Sequence changes in a minibinder against a mobilization protein

The starting design is an 82-residue minibinder, two helices joined by a loop, that lies along a largely helical mobilization protein from Gammaproteobacteria.

Target sequence: MTELERMLLDRLERIETAHRQQTAALEQQLQQQARSLNELQTACTSALASCGTLCSELQHEFETLRNGVDRSNRATTTALGSLSSSVNDLSKALDALHRAQR

Starting design: SSLERAIRKLQDAISAKEDEIDALKRFGRALRKLHRAASGNDGEEEDQQFDQQIRITENALAQTKQQRADLKELLAMMEALA

Predicted complex (target, then binder):
């Protein structure tokens, strides 16, 4: 075996050893990342469930608001109508009084 | 009397405006809760839509408060006539 052949085999062994160590470290890093991703997916699922509850609450409050606006606008229309009738009745009464004073 | 009936209708309308104001406040709080829960580093477009809905709600609240003030003024004038 030549000195060149021995040097080549030694360098090949060092490269193979480094490759195995780097591959094992990468596999451990990928396993840690997989666990972190599962935790993030669980957190995202919980956040989506909370958003679903909040969306249902928002829809309920919107329907309550829609009903409140409808009632409020109808009550206002009725009140203004009653006020207009009262003013018209007063105006007619004043006109009749002015005619009688002649 | 026609005047007493108009006063009662005004009081009912004012009470209904107060209920609407409370509903607007509750809706605004629910909207802000959802915005915070949905807020992340996600899209500026979603944040702009929530901001627009919040502004619409705040504008409606201000308008309804003004309507209530107008009705209270009319009520005070009618009560002075009674």
């Amino acid at each position: 075996m030549t000195e060149l052949e021995r040097m080549l085999l030694d360098r090949l062994e060092r490269i193979e050893t480094a490759h195995r160590q780097q591959t094992a470290a990468l596999e451990q890093q990928l396993q840690q990342q997989a666990r972190s991703l599962n935790e993030l997916q669980t957190a995202c699922t919980s956040a989506l469930a909370s958003c679903g509850t909040l969306c249902s609450e928002l829809q309920h409050e919107f329907e309550t608001l829609r009903n409140g606006v409808d009632r409020s606008n109808r009550a206002t229309t009725t009140a203004l109508g009653s006020l207009s009738s009262s003013v018209n009745d007063l105006s007619k009464a004043l006109d009749a009084l002015h005619r009688a004073q002649r | 009397s026609s005047l007493e009936r108009a006063i009662r209708k005004l009081q009912d309308a004012i009470s209904a405006k107060e209920d609407e104001i409370d509903a607007l406040k509750r809706f605004g709080r629910a909207l802000r809760k959802l915005h915070r829960a949905a807020s992340g580093n996600d899209g500026e477009e979603e944040d702009q839509q929530f901001d627009q809905q919040i502004r619409i709600t705040e504008n409606a609240l201000a308008q309804t408060k003004q309507q209530r003030a107008d009705l209270k003024e009319l009520l005070a004038m009618m009560e002075a006539l009674a």

The binder's first helix runs from target S86 to target C51. Binder F27 rests among target L58, E61, F62 and L65, while binder R26 and K33 form salt bridges with target E61 and E57. All structures and binding changes here are computed, and none is confirmed by measurement. Every mutation is in the binder and is made on the best design so far.

1. Binder A6 sits against target S82. If A6S is made, does binding suffer? Yes, it is predicted to suffer badly. The mutant has no reliable pose, so the cause is uncertain, though serine is more polar than alanine and less suited to a helix. A6 stays.

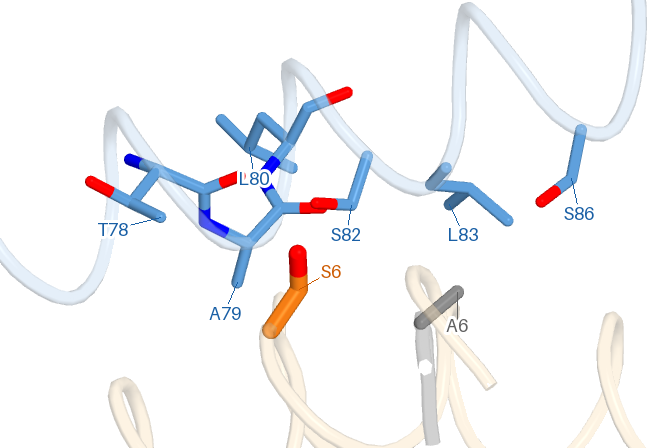
A6S on the earlier design's pose, with the old side chain gray, the new one orange and target residues, including A79, S82 and L83, blue. Only one of the repeated predictions is pictured each time, with dashes for its possible hydrogen bonds; only those that persist from model to model count as bonds in the text.

2. Binder K9 lies against target T78 and A79. What is the consequence of K9L? Predicted binding is essentially unaltered. Leucine touches the same two residues, and binder A6 adds a contact with target L83. Leucine probably just stands in for the hydrocarbon stem of lysine, and it is not kept.

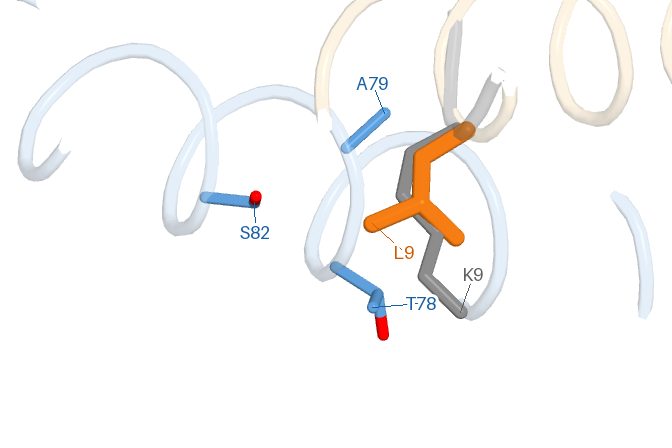
K9L beside target T78, A79 and S82.

3. Binder L24 touches target L65, and binder F27 touches target L58, E61, F62 and L65. With L24K+F27W, is binding predicted to drop? Yes, steeply, and no trustworthy pose emerges. A charge beside this greasy patch or an oversized ring within it could be responsible, but the effects cannot be separated. Both mutations are discarded.

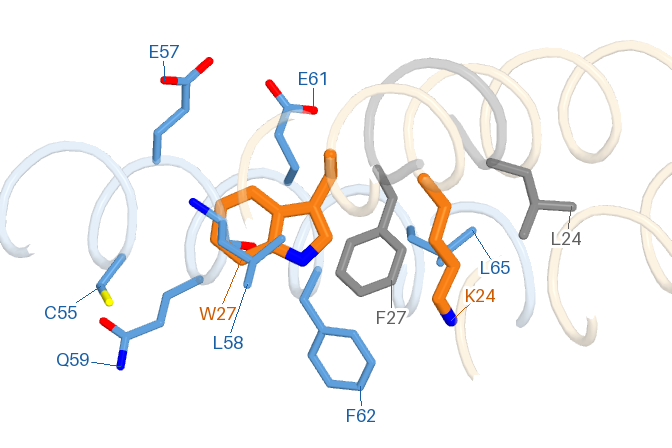
L24K+F27W on the earlier pose, near target L58, E61, F62 and L65.

4. Binder E20 contacts target V69 and hydrogen bonds to target S72, while binder A38 only grazes target C51. Does E20N+A38G compromise binding? Yes, severely in the prediction, and the binder cannot be placed with confidence. Asparagine may be too short to keep the hydrogen bond, or glycine may loosen the helix end. Neither is kept.

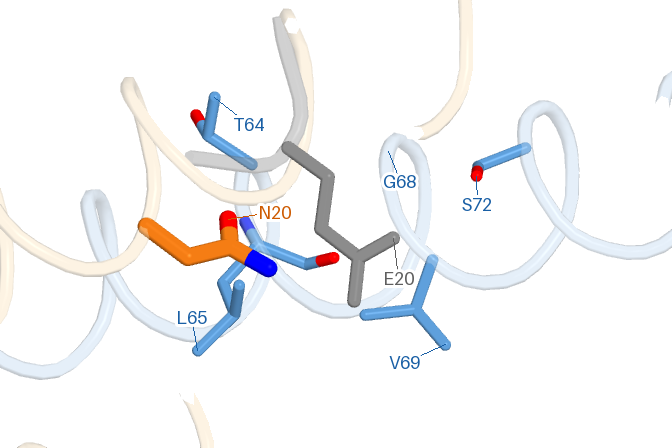
E20N on the earlier pose, near target G68, V69 and S72.

5. Binder L31 leans on target L58. How does L31Y change binding? It erodes predicted binding and leaves the pose uncertain. A bulky ring with a polar tip may fit poorly where two leucines meet, so L31 remains.

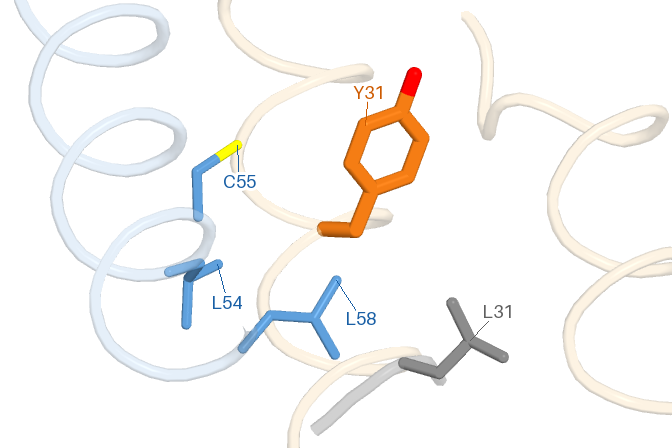
L31Y on the earlier pose, near target L54, C55 and L58.

6. Binder E20 still meets target V69 and S72. If E20M is made alone, does binding suffer? Yes, a large loss is predicted, with no dependable pose. Methionine has the length of glutamate but lacks its carboxylate, which suggests that the polar end reaching target S72 matters. E20 stays.

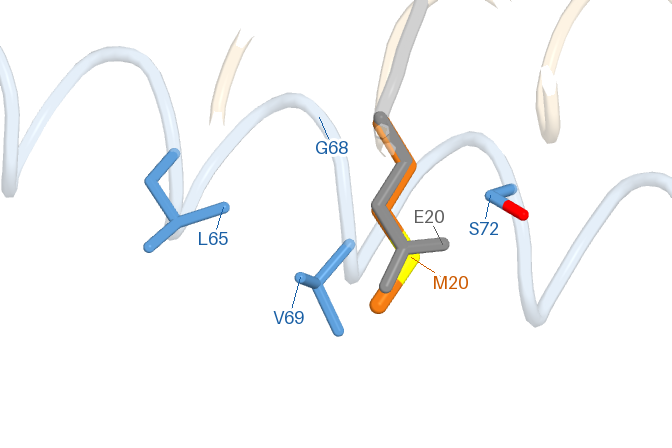
E20M on the earlier pose, near target L65, V69 and S72.

7. Binder K9 touches target T78 and A79, while D42 in the binder's loop has no lasting partner. What does K9D+D42L do to binding? Predicted binding is greatly enhanced, and this mutant becomes the best design so far. D9 touches target A79 and hydrogen bonds to target S82, and L42 meets target C44. Binder A23, F27 and A30 gain contacts with target T64, L37 and E61, respectively, although binder S2 loses its hydrogen bonds to target S86. The new polar link, the hydrophobic loop contact or both may explain the gain.

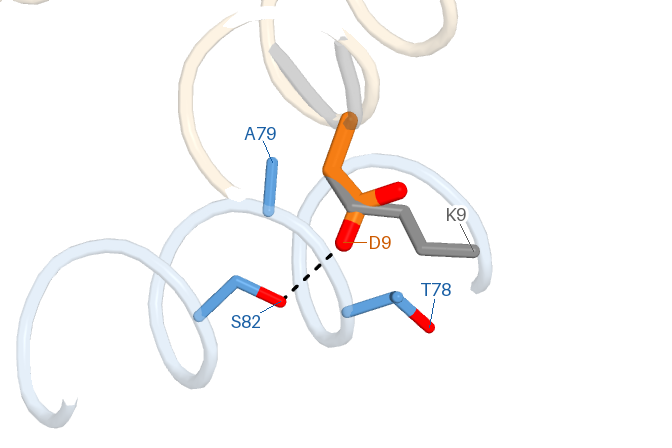
K9D beside target T78, A79 and S82.

8. In this design, Q53 on the binder's second helix hydrogen bonds to target Q33 and touches target S36. Assuming Q53G is introduced, is binding predicted to drop? Yes, sharply. Glycine holds no stable contact, binder L34 and L42 lose target C44, and binder A23 loses target T64. Removing the amide may unseat the binder well beyond this site. Q53 is retained.

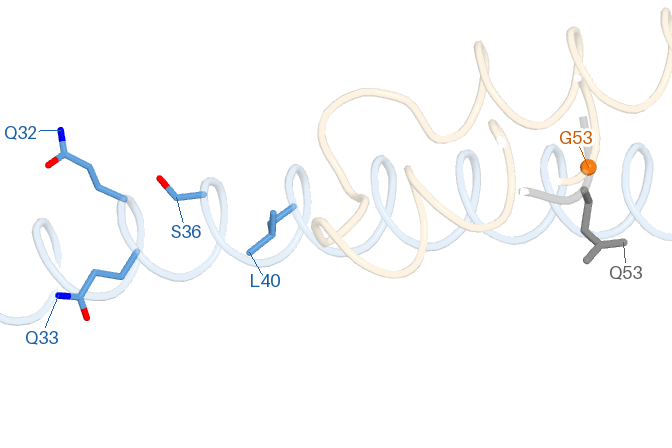
Q53G beside target Q32, Q33, S36 and L40.

9. Binder S2 now touches target S86 and hydrogen bonds to target D89, and binder L42 meets target C44. Does S2D+L42F compromise binding? Yes, computed binding is far weaker, and the pair is dropped. D2 keeps contact with target S86 and adds a backbone hydrogen bond there, but brings its negative charge close to target D89. F42 still reaches target C44. Binder Q49 loses hydrogen bonds to target S36 and E39, and binder A23 parts from target T64. Charge repulsion is a plausible cause, as is the larger ring in the loop.

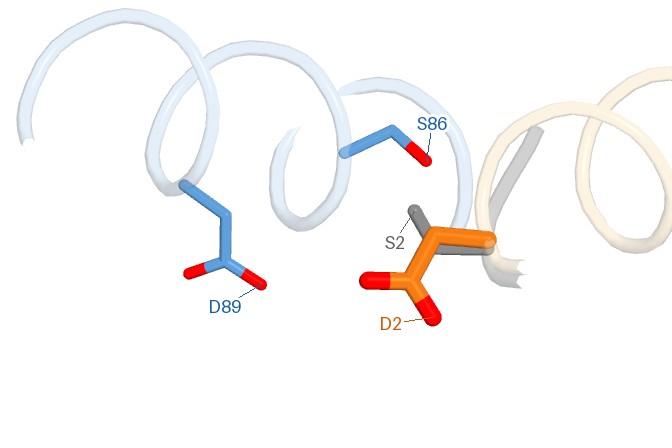
S2D beside target S86 and D89.

10. Binder Q53 still engages target Q33 and S36. How does Q53A change binding? It is predicted to erode it heavily. Alanine makes only a backbone hydrogen bond to target Q33, and the same contacts with target C44 and T64 vanish as with glycine. Since alanine favors helices, the missing glutamine side chain explains both results better than flexibility does. Q53 stays.

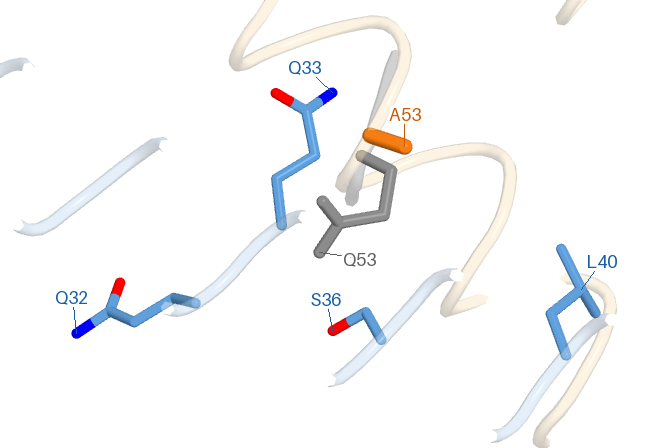
Q53A beside target Q32, Q33, S36 and L40.

11. N41 in the binder's loop rests on target L48. If N41H is made, does binding suffer? No, it is predicted to improve, and the mutant becomes the best design so far. Histidine meets the same leucine, while binder L71 loses touch with target T76. The flat ring may cover the leucine better, though the contacts alone do not explain the gain.

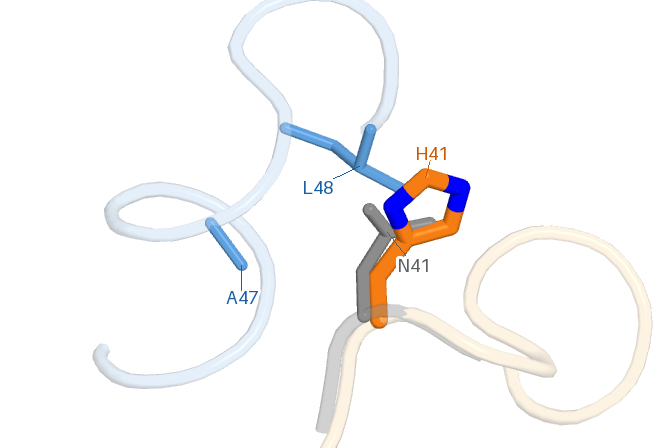
N41H beside target A47 and L48.

12. Binder F50 lies against target L40 and C44, and binder L74 against target R11, I15 and L83. What follows from F50V+L74I? Predicted binding is much reduced, with no convincing pose. Valine may leave a gap where the ring sits, and both replacements branch close to the backbone, which can disturb helix packing. Either could be at fault, and neither is kept.

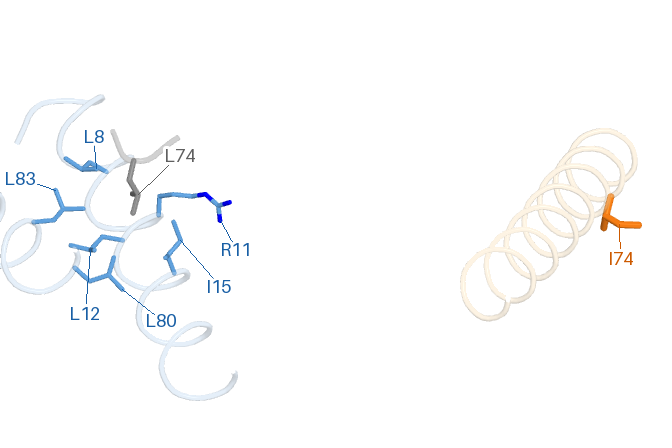
L74I on the earlier pose, near target R11, L12, I15 and L83.

13. Binder L10 touches target A79, and binder H41 touches target L48. With L10M+H41I, is binding predicted to drop? Yes, by a wide margin, so the pair is set aside. M10 still meets target A79, but I41 finds no consistent partner. Binder L34 and L42 lose target C44, and binder A30 loses target E61. This points toward the loop mutation without clearing methionine.

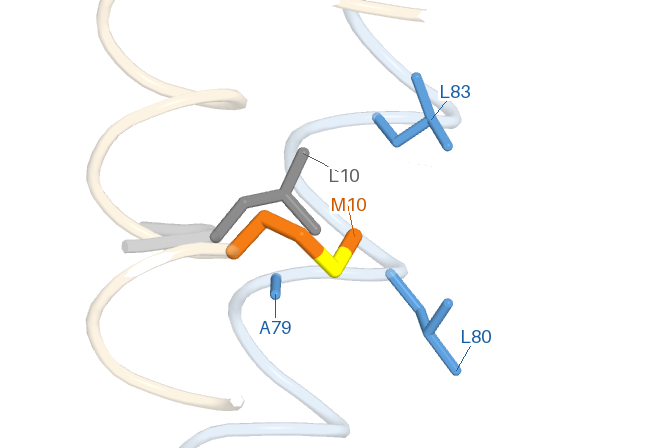
L10M beside target A79, L80 and L83.

14. Binder H41 remains on target L48. Does H41V alone compromise binding? Yes, the predicted loss is large. Like isoleucine, valine fails to hold the target, and binder L34 and L42 again lose target C44, while binder F27 loses target L37. The site seems to prefer the flat, polar groups of histidine and asparagine to side chains that branch near the backbone. H41 is kept.

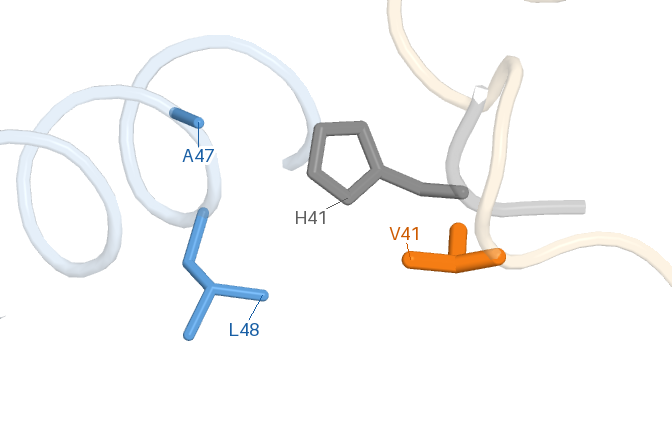
H41V beside target A47 and L48.

15. Binder A60 only brushes target Q29. How does A60Q change binding? It boosts predicted binding, and the mutation is carried forward. Glutamine lies against target L26 and Q29 and hydrogen bonds to target Q29 and Q33, though binder Q67 loses its packing against target Q22. The longer side chain probably spans a gap, and an amide, able both to donate and to accept hydrogen bonds, suits these glutamines.

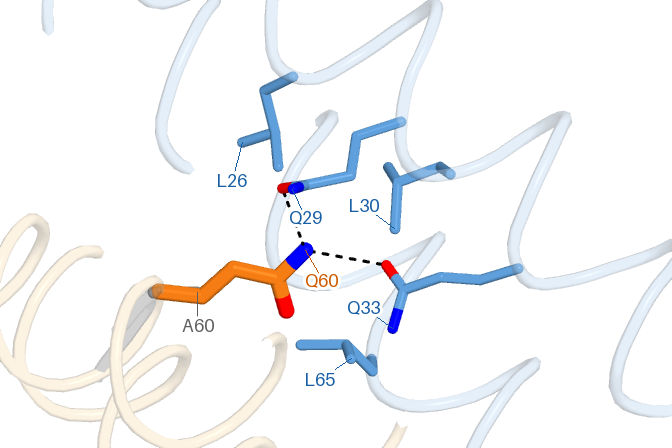
A60Q beside target L26, Q29, L30 and Q33.

16. Binder M78 contacts target L8 and L83. What is the effect of M78A? Modelled binding is about the same. Alanine scarcely reaches target L83, while binder S2 and L3 gain hydrogen bonds to target S86. These may offset the lost packing, or the methionine may contribute little. M78 stays.

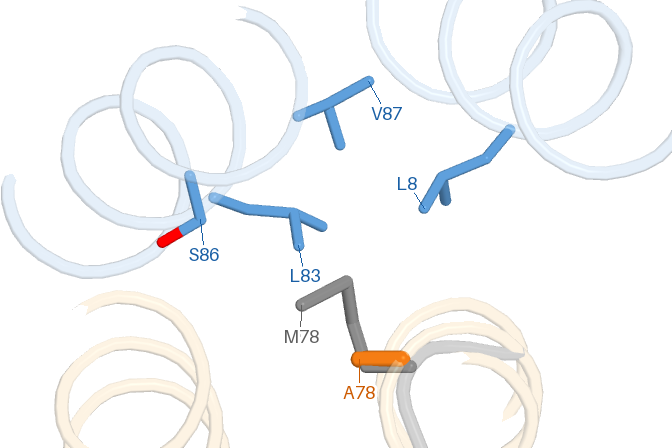
M78A beside target L8, L83, S86 and V87.

17. Binder Q63 sits against target Q22. Assuming Q63M is introduced, is binding predicted to drop? No, it is predicted to stay roughly level. Methionine makes the same contact, suggesting that the amide is dispensable here. The mutation is not adopted.

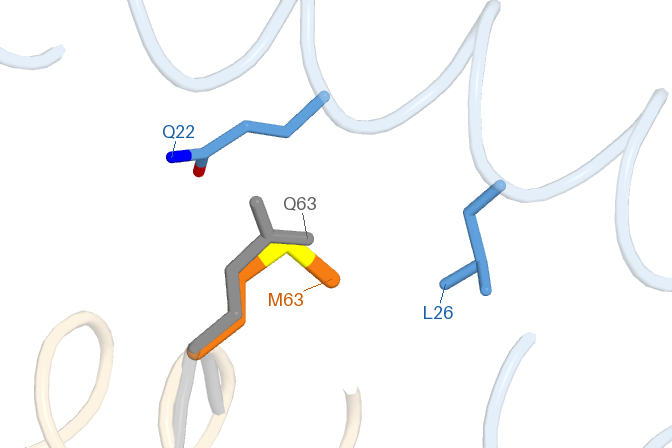
Q63M beside target Q22 and L26.

The best design overall carries K9D+N41H+D42L+A60Q. Its interface is modelled with confidence, and it is predicted to bind far better than the start.

Final design: SSLERAIRDLQDAISAKEDEIDALKRFGRALRKLHRAASGHLGEEEDQQFDQQIRITENQLAQTKQQRADLKELLAMMEALA

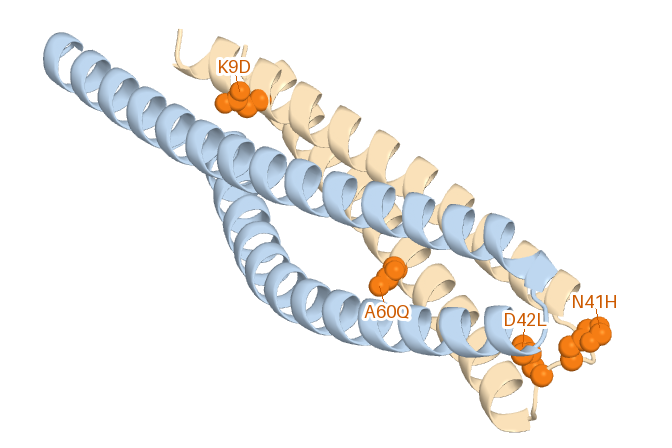
The final complex, with the target pale blue, the binder pale orange and the side chains that differ from the start as orange spheres.

What does this target want from a binder? On the first helix, the predictions favor a hydrophobic center, with binder L24, F27, L31 and L34 covering the target surface around C55, L58, F62 and L65. Beside it, they favor glutamate at binder position 20 for target S72 and alanine at position 6 for target S82. In the loop, histidine is the best residue tried at position 41, against target L48. Binder D9 and L42, facing target S82 and C44, are favored as a pair, with their separate shares unknown.

On the second helix, the predictions favor glutamines at binder positions 53 and 60, long enough to hydrogen bond with the target's Q29, Q33 and S36 patch. They also favor keeping the hydrophobic pair F50 and L74. Binder positions 63 and 78 tolerate the replacements tried.

The predictions argue against cutting back binder Q53, removing the carboxylate of E20, or placing serine at position 6, tyrosine at 31 or valine at 41. A charge at binder position 24, larger rings at 27 or 42, and an acid next to target D89 are also suspect, though each appears only alongside another mutation.